Mutating a minibinder against a fungal G domain-containing protein

The starting design was a 67-residue minibinder, with two helices joined by a long loop, set against a G domain-containing protein from Ceriporiopsis subvermispora. All structures and binding effects described here came from computation, and none was measured in an experiment.

Target sequence: MQQQRIVGVMGIEGAGKSSLVKLLSDDESIEIGHDLSSRSTRTCPSLPFEVDGQMVALVDTYGIDGSREESERLVVKRIETCFRTAEKEGSQRAGLLWLHDISRDGPHMITDDTVKSLADLCATPDLHRLRIVTTRWESVPQVMALESEAQLRSGSFKQLLDAGAQMERHYGTLDSGRQILSRLLKDN

Starting binder sequence: SKEAEIREQIAEIEQVLRVRYANENGGSGSSASSSGAIDYNLSDSQLRRLKRIYVRLRERLREVLAQ

Here is the predicted structure of the unmutated complex.
Amino acid sequence: MQQQRIVGVMGIEGAGKSSLVKLLSDDESIEIGHDLSSRSTRTCPSLPFEVDGQMVALVDTYGIDGSREESERLVVKRIETCFRTAEKEGSQRAGLLWLHDISRDGPHMITDDTVKSLADLCATPDLHRLRIVTTRWESVPQVMALESEAQLRSGSFKQLLDAGAQMERHYGTLDSGRQILSRLLKDN
Amino acid sequence: SKEAEIREQIAEIEQVLRVRYANENGGSGSSASSSGAIDYNLSDSQLRRLKRIYVRLRERLREVLAQ
Repeated sequence: MQQQRIVGVMGIEGAGKSSLVKLLSDDESIEIGHDLSSRSTRTCPSLPFEVDGQMVALVDTYGIDGSREESERLVVKRIETCFRTAEKEGSQRAGLLWLHDISRDGPHMITDDTVKSLADLCATPDLHRLRIVTTRWESVPQVMALESEAQLRSGSFKQLLDAGAQMERHYGTLDSGRQILSRLLKDN
Repeated sequence: SKEAEIREQIAEIEQVLRVRYANENGGSGSSASSSGAIDYNLSDSQLRRLKRIYVRLRERLREVLAQ
């Protein structure tokens, strides 16, 4: 029996988590909200889908509220609960995707504690199973997006990258999303 | 080449600014440009950042040309 791989999806509200999950899983029950009142409870994990001969499901939850320090910790804890439940059913953790809208400033709350929490969630001593996925590349001029990417690498996300994470670009297409997962799964 | 790369980036910014200022002069609606240029509708802070990038690129081009 083929074991299901599970990947957590996180990021600040509005970074495109639900859109990515819906795109990859082809799950029509997932609502893509740009209306705050239309947010709904998501099934966790997503419907499974195939990547490179492996069955994958995504663990999606509400977005991090960047204005509240405890929000990231609560999201991490919720993903961990989903991971543990799925593991009891035979799934294996495969990593995390941290989505970031390229037009927005990087997070300022990443600390050594953040790195430890994410590594624990990945069940690894480092962050080699974490992908920082930049989104909404079409929303700004390319030169501006490229400059933002460079600043994220040297600044806001540097601590994650130094711990083994990798940054990847998502263009909103099925192909770009599948390629990101393919590279993550190969590094496992 | 490095020079060609910088000139391409400068041209992108000039086109974005050209579209932005044309739209501001034309009121609240977007310009129907025959060139296919995109109006990104940048915020004030994004626009300031884009102009800062433009200044840096012009400096880099000058340095590259001076060898």

The binder sat on a mostly helical stretch of the target, from E138 to Q151. On its first helix, Q9 and I13 lay against target V143, and V16 against target P141. Binder E12 touched target P141, Q142 and V143 and hydrogen-bonded to the backbone of the last two. From the binder's loop, Y40 covered target S139, V140 and P141.

On the second helix, R49, L50 and I53 gathered around target M144, with L50 also reaching P141 and I53 reaching E147. Binder R49 and R56 formed salt bridges with target E147, and R49 hydrogen-bonded to target S148. Each round made a mutation in the best binder so far, called the incumbent.

Round 1. Consider D44→P, which left predicted binding about the same. Neither residue made lasting contact with the target. Proline often disrupts helices, but this position lay near the start of the second helix, where its ring is more easily accommodated. The starting design remained the incumbent.

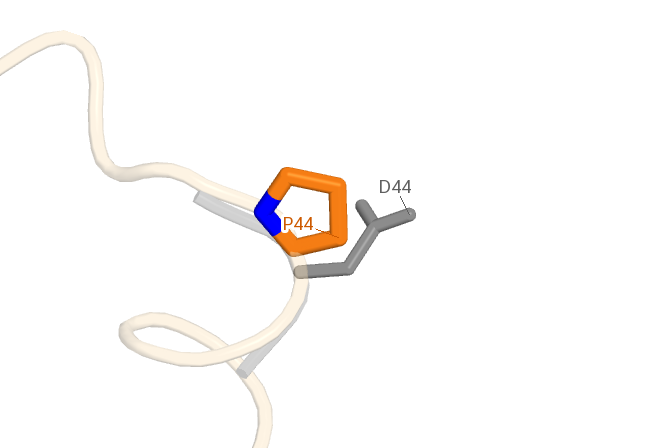
Binder D44→P, with no target residue near enough to draw; close-ups show the old side chain in gray, the new one in orange and target residues in blue. Here and below, any dashes link polar atoms that lie close in one sampled model; the text counts only contacts that most of the models share.

Round 2. In the presence of E12→V, predicted binding appeared diminished. Glutamate had reached the backbone of target Q142 and V143, where a carboxylate can accept hydrogen bonds from exposed amides near the start of a helix. The valine side chain cannot do this, and the variant could not be placed reliably on the target. E12 was retained.

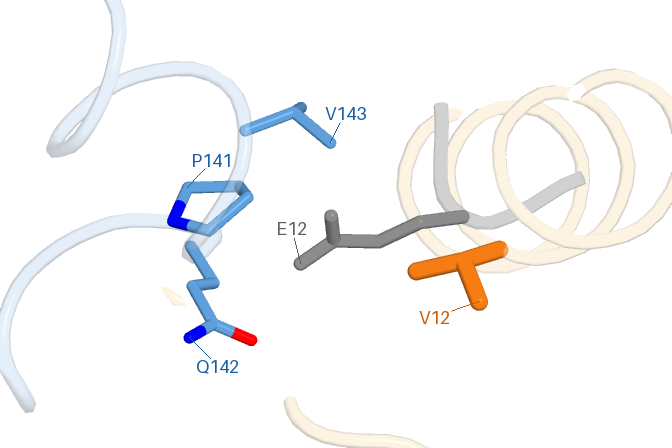
Binder E12→V beside target P141, Q142 and V143.

Round 3. For L50→F, the predicted outcome was a large loss of affinity. Leucine had rested against target P141 and M144, whereas the phenylalanine variant found no dependable binding position. Both side chains are hydrophobic, so the likely difficulty was fitting a larger, rigid ring into the space. The mutation was discarded.

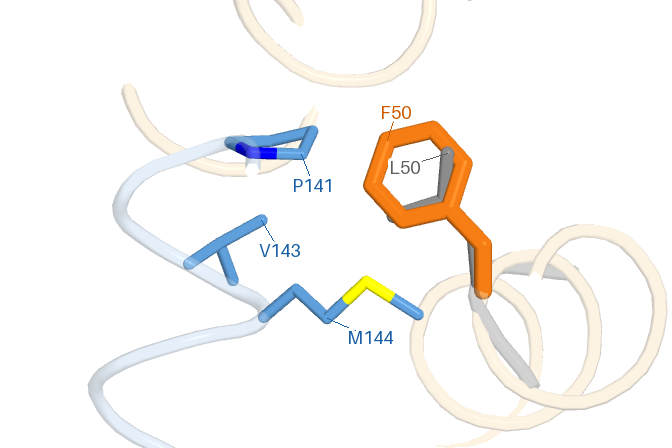
Binder L50→F, with the variant laid onto the earlier design's pose, beside target P141, V143 and M144.

Round 4. Take Y40→N, which was predicted to hurt binding severely. The tyrosine ring had spread across target S139, V140 and P141. Asparagine is short and polar and probably could not replace that broad surface, although the modelled complex was too uncertain to show its contacts. Y40 stayed.

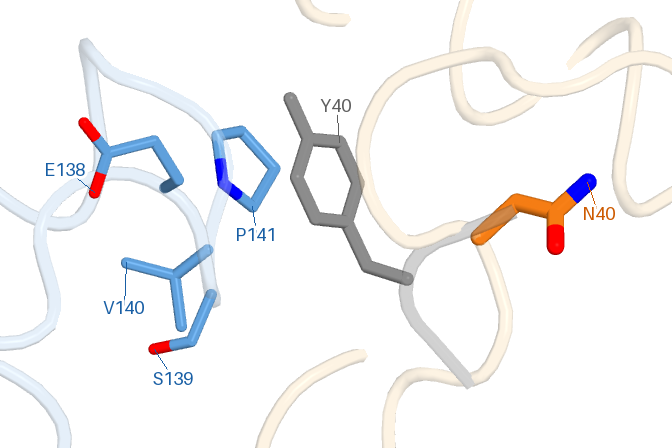
Binder Y40→N beside target E138, S139, V140 and P141.

Round 5. With V16→L in place, computed binding appeared greatly diminished. Valine had sat against the ring of target P141, and with leucine no trustworthy arrangement of the complex emerged. The longer side chain may have crowded the proline and kept the first helix from settling. The incumbent stood.

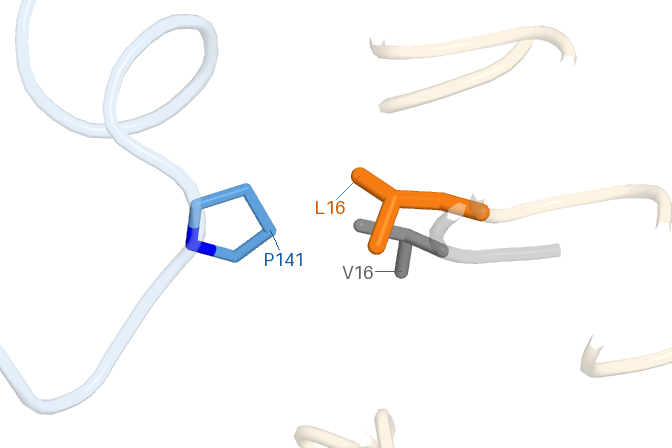
Binder V16→L beside target P141.

Round 6. For A32→L, the prediction was essentially no change in affinity. This position in the binder's long loop had no persistent target contact before or after. Added hydrophobic surface generally helps only when it has something to lie against, and the mutation was not kept.

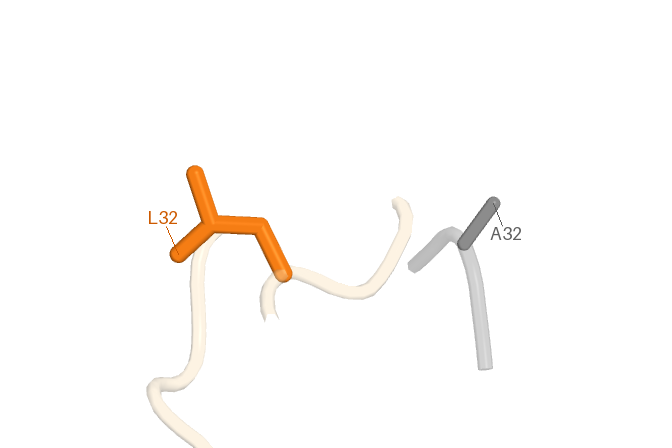
Binder A32→L, with the old binder laid onto the new pose and no target residue near enough to draw.

Round 7. Consider Y40→F, which made little difference to predicted binding. Phenylalanine covered target S139, V140 and P141 as tyrosine had. Together with round 4, this suggested that the ring supplied the useful interaction and the hydroxyl was dispensable. The incumbent kept its tyrosine.

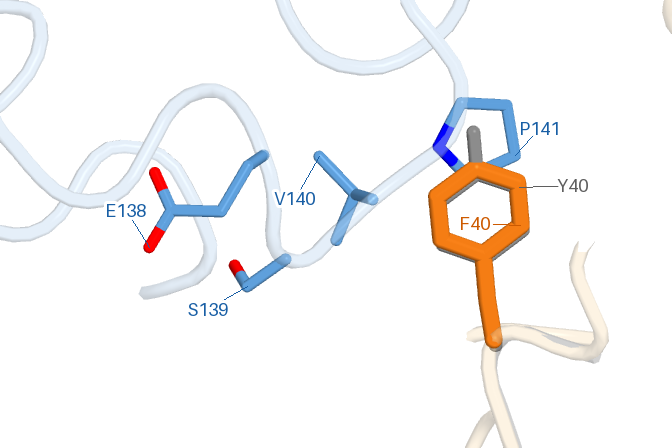
Binder Y40→F beside target E138, S139, V140 and P141.

Round 8. In the presence of V16→T, modelled binding appeared unaffected. Threonine maintained the contact with target P141, although binder E12 no longer packed against target V143. Threonine is more polar than valine but has nearly the same shape, so size seemed to matter more here than strict hydrophobicity. V16 was retained.

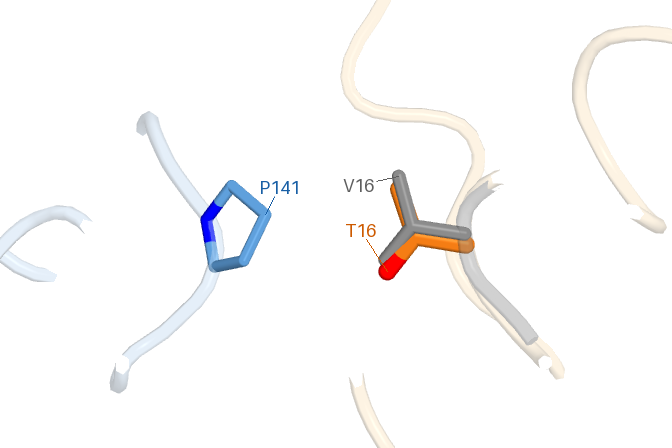
Binder V16→T beside target P141.

Round 9. For R18→A, the predicted outcome was a gain of affinity. Neither residue at this first-helix position engaged the target steadily, so the contacts did not explain the gain. Alanine favors helices and removes a positive charge here, which might have helped indirectly. This variant became the incumbent.

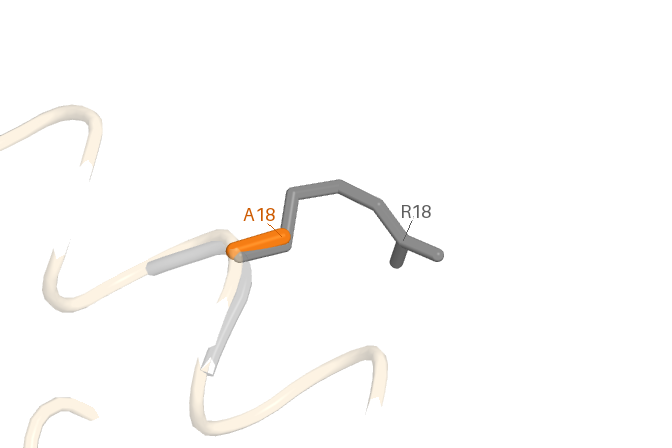
Binder R18→A, with no target residue near enough to draw.

Round 10. Take L57→T, which was predicted to hurt binding. Leucine, on the second helix, had only grazed target V143, and threonine lost that contact. Elsewhere, binder Y40 gained contact with target E138 and binder Y54 with V143, but binder Q9 left V143, and E12 lost its packing and hydrogen bond to target Q142. Such scattered changes suggested that leucine had helped hold the helices in position. L57 stayed.

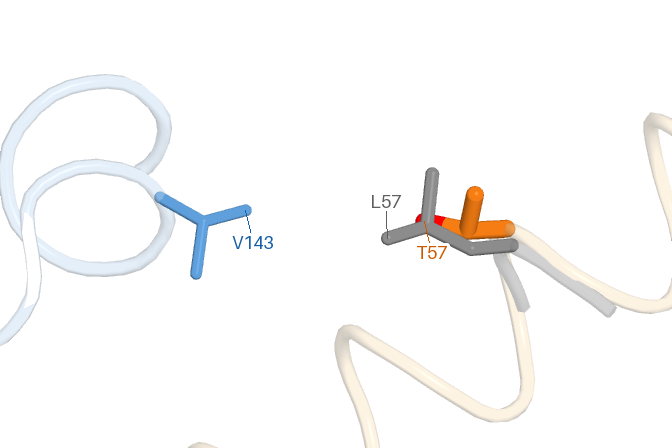
Binder L57→T beside target V143.

Round 11. With L50→F introduced again, now alongside A18, predicted binding appeared sharply diminished. In this incumbent, leucine lay against target M144, and its replacement once more left the binder without a reliable placement. The repeat supported the inference that the site had too little room for the ring, and the mutation was dropped.

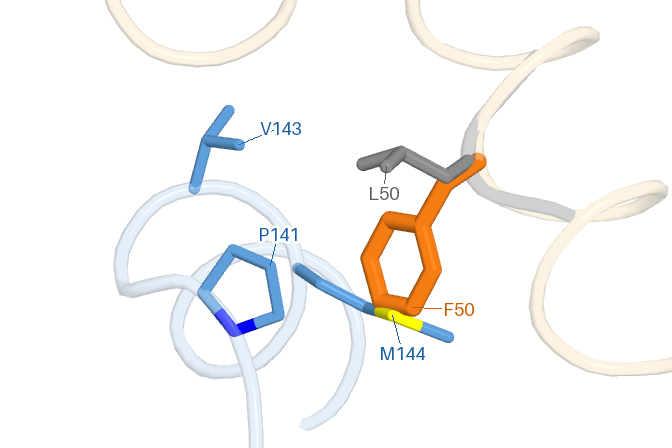
Binder L50→F, with the variant overlaid on the earlier design's pose, near target P141, V143 and M144.

Round 12. For E12→R, the computed outcome was a loss of affinity. Glutamate had packed against target P141 and Q142 and hydrogen-bonded to the backbone of Q142 and V143, whereas arginine merely brushed Q142. Arginine donates hydrogen bonds and is poorly suited to replace an acceptor. Binder I53 gained contact with target V143, but the incumbent held.

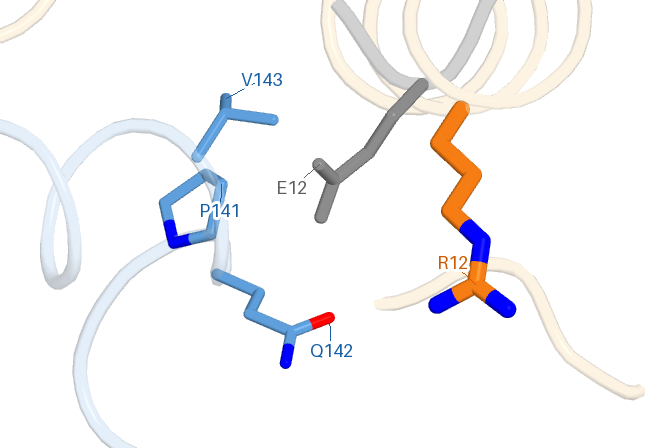
Binder E12→R beside target P141, Q142 and V143.

Round 13. Consider E12→I, which was predicted to weaken binding. Isoleucine kept none of glutamate's contacts, and binder I53 again picked up target V143 without making good the loss. Valine, arginine and isoleucine all lack a side-chain acceptor, so the missing backbone hydrogen bonds offered a common explanation. E12 remained.

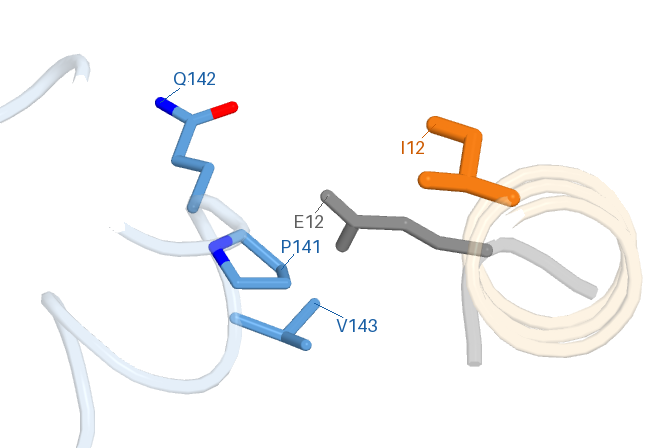
Binder E12→I beside target P141, Q142 and V143.

Round 14. In the presence of Y40→H, modelled binding appeared much diminished. Histidine still touched target V140 and P141 but no longer reached S139. Since phenylalanine had been tolerated, the site seemed to need a large, mostly nonpolar ring, and histidine's is smaller and more polar. The mutation was discarded.

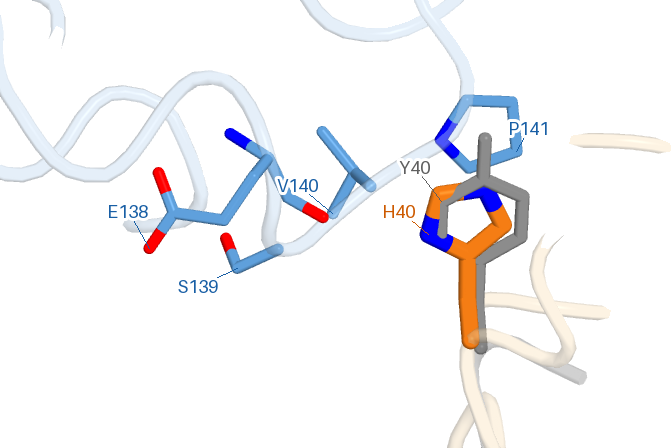
Binder Y40→H beside target E138, S139, V140 and P141.

Round 15. For R49→F, the predicted outcome was a large gain of affinity. The salt bridge to target E147 and the hydrogen bond to S148 were lost, but phenylalanine kept contact with M144 and lay along E147 and Q151. Exposed polar interactions compete with water and often contribute little, so covering the methionine and the carbon portions of its polar neighbors was plausibly worth more. This variant, carrying A18 and F49, became the incumbent.

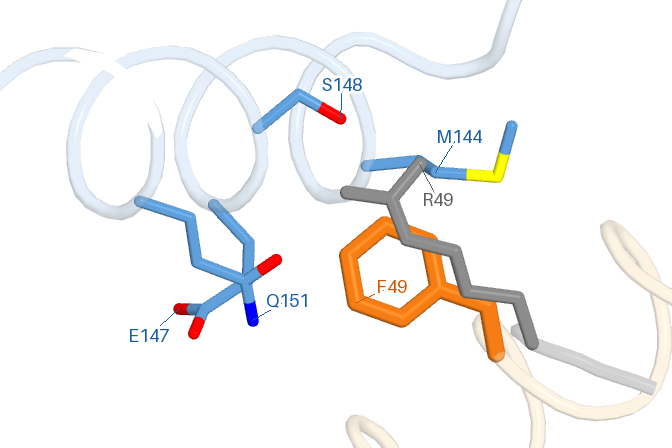
Binder R49→F beside target M144, E147, S148 and Q151.

Round 16. Take E8→A, which left predicted binding about where it had been. Neither side chain at this first-helix position made sustained contact with the target. Beside round 9, this showed that replacing an outlying charged residue with alanine was not a general route to improvement. E8 was retained.

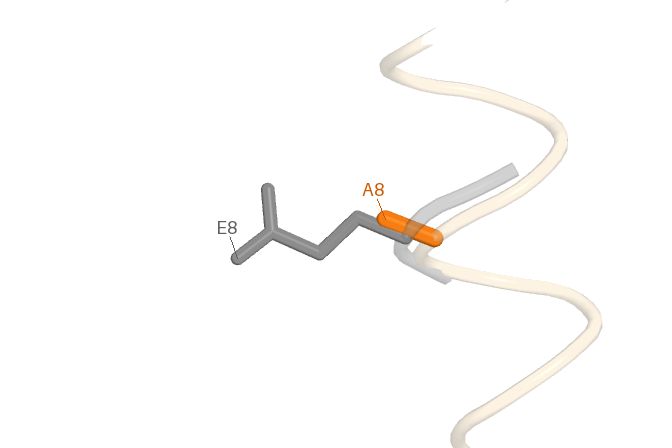
Binder E8→A, with no target residue near enough to draw.

Round 17. With V16→I in place, predicted binding appeared diminished. Isoleucine still met target P141, but binder E12 lost its packing against P141 and Q142 and its hydrogen bond to the V143 backbone. The extra carbon may have nudged the first helix out of position, consistent with the results for larger leucine and valine-sized threonine. The incumbent stood.

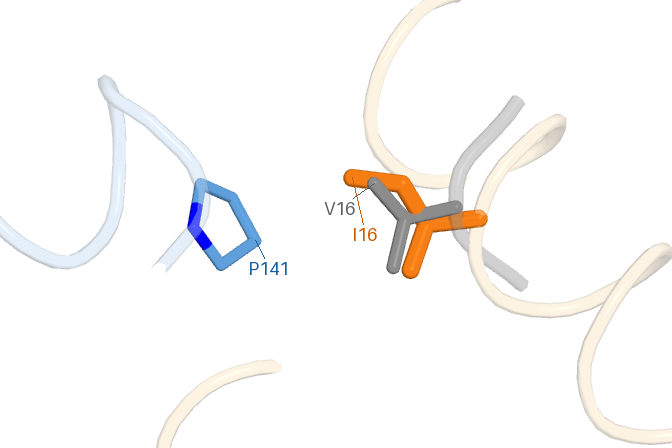
Binder V16→I beside target P141.

The best design overall carried R18→A/R49→F and was predicted to bind far better than the start. Its confidently modelled interface preserved the starting contacts of Q9, E12, I13, V16, Y40, I53 and R56. Binder Q46, F49 and L50 joined I53 around target M144.

Final binder sequence: SKEAEIREQIAEIEQVLAVRYANENGGSGSSASSSGAIDYNLSDSQLRFLKRIYVRLRERLREVLAQ

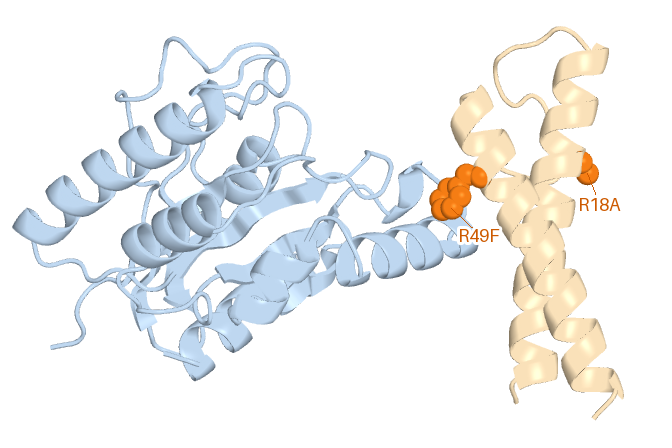
The whole final complex, with the target in pale blue, the binder in pale orange and the side chains that differ from the start as orange spheres.

The predictions favored a binder that closely fitted target P141, V143 and M144 while hydrogen-bonding to the nearby backbone. At binder position 12, they favored glutamate as an acceptor for the Q142 and V143 backbone, over valine, isoleucine or arginine. Position 40 called for tyrosine or phenylalanine across target S139 to P141, with asparagine and histidine strongly disfavored. Position 49 did best with phenylalanine along target M144, E147 and Q151, even at the cost of a salt bridge.

Elsewhere, the predictions favored avoiding extra bulk: valine or threonine at position 16 rather than leucine or isoleucine, and leucine at position 50 rather than phenylalanine. Away from the center of the interface, they preferred leucine to threonine at position 57 and, for reasons the contacts did not reveal, alanine to arginine at position 18.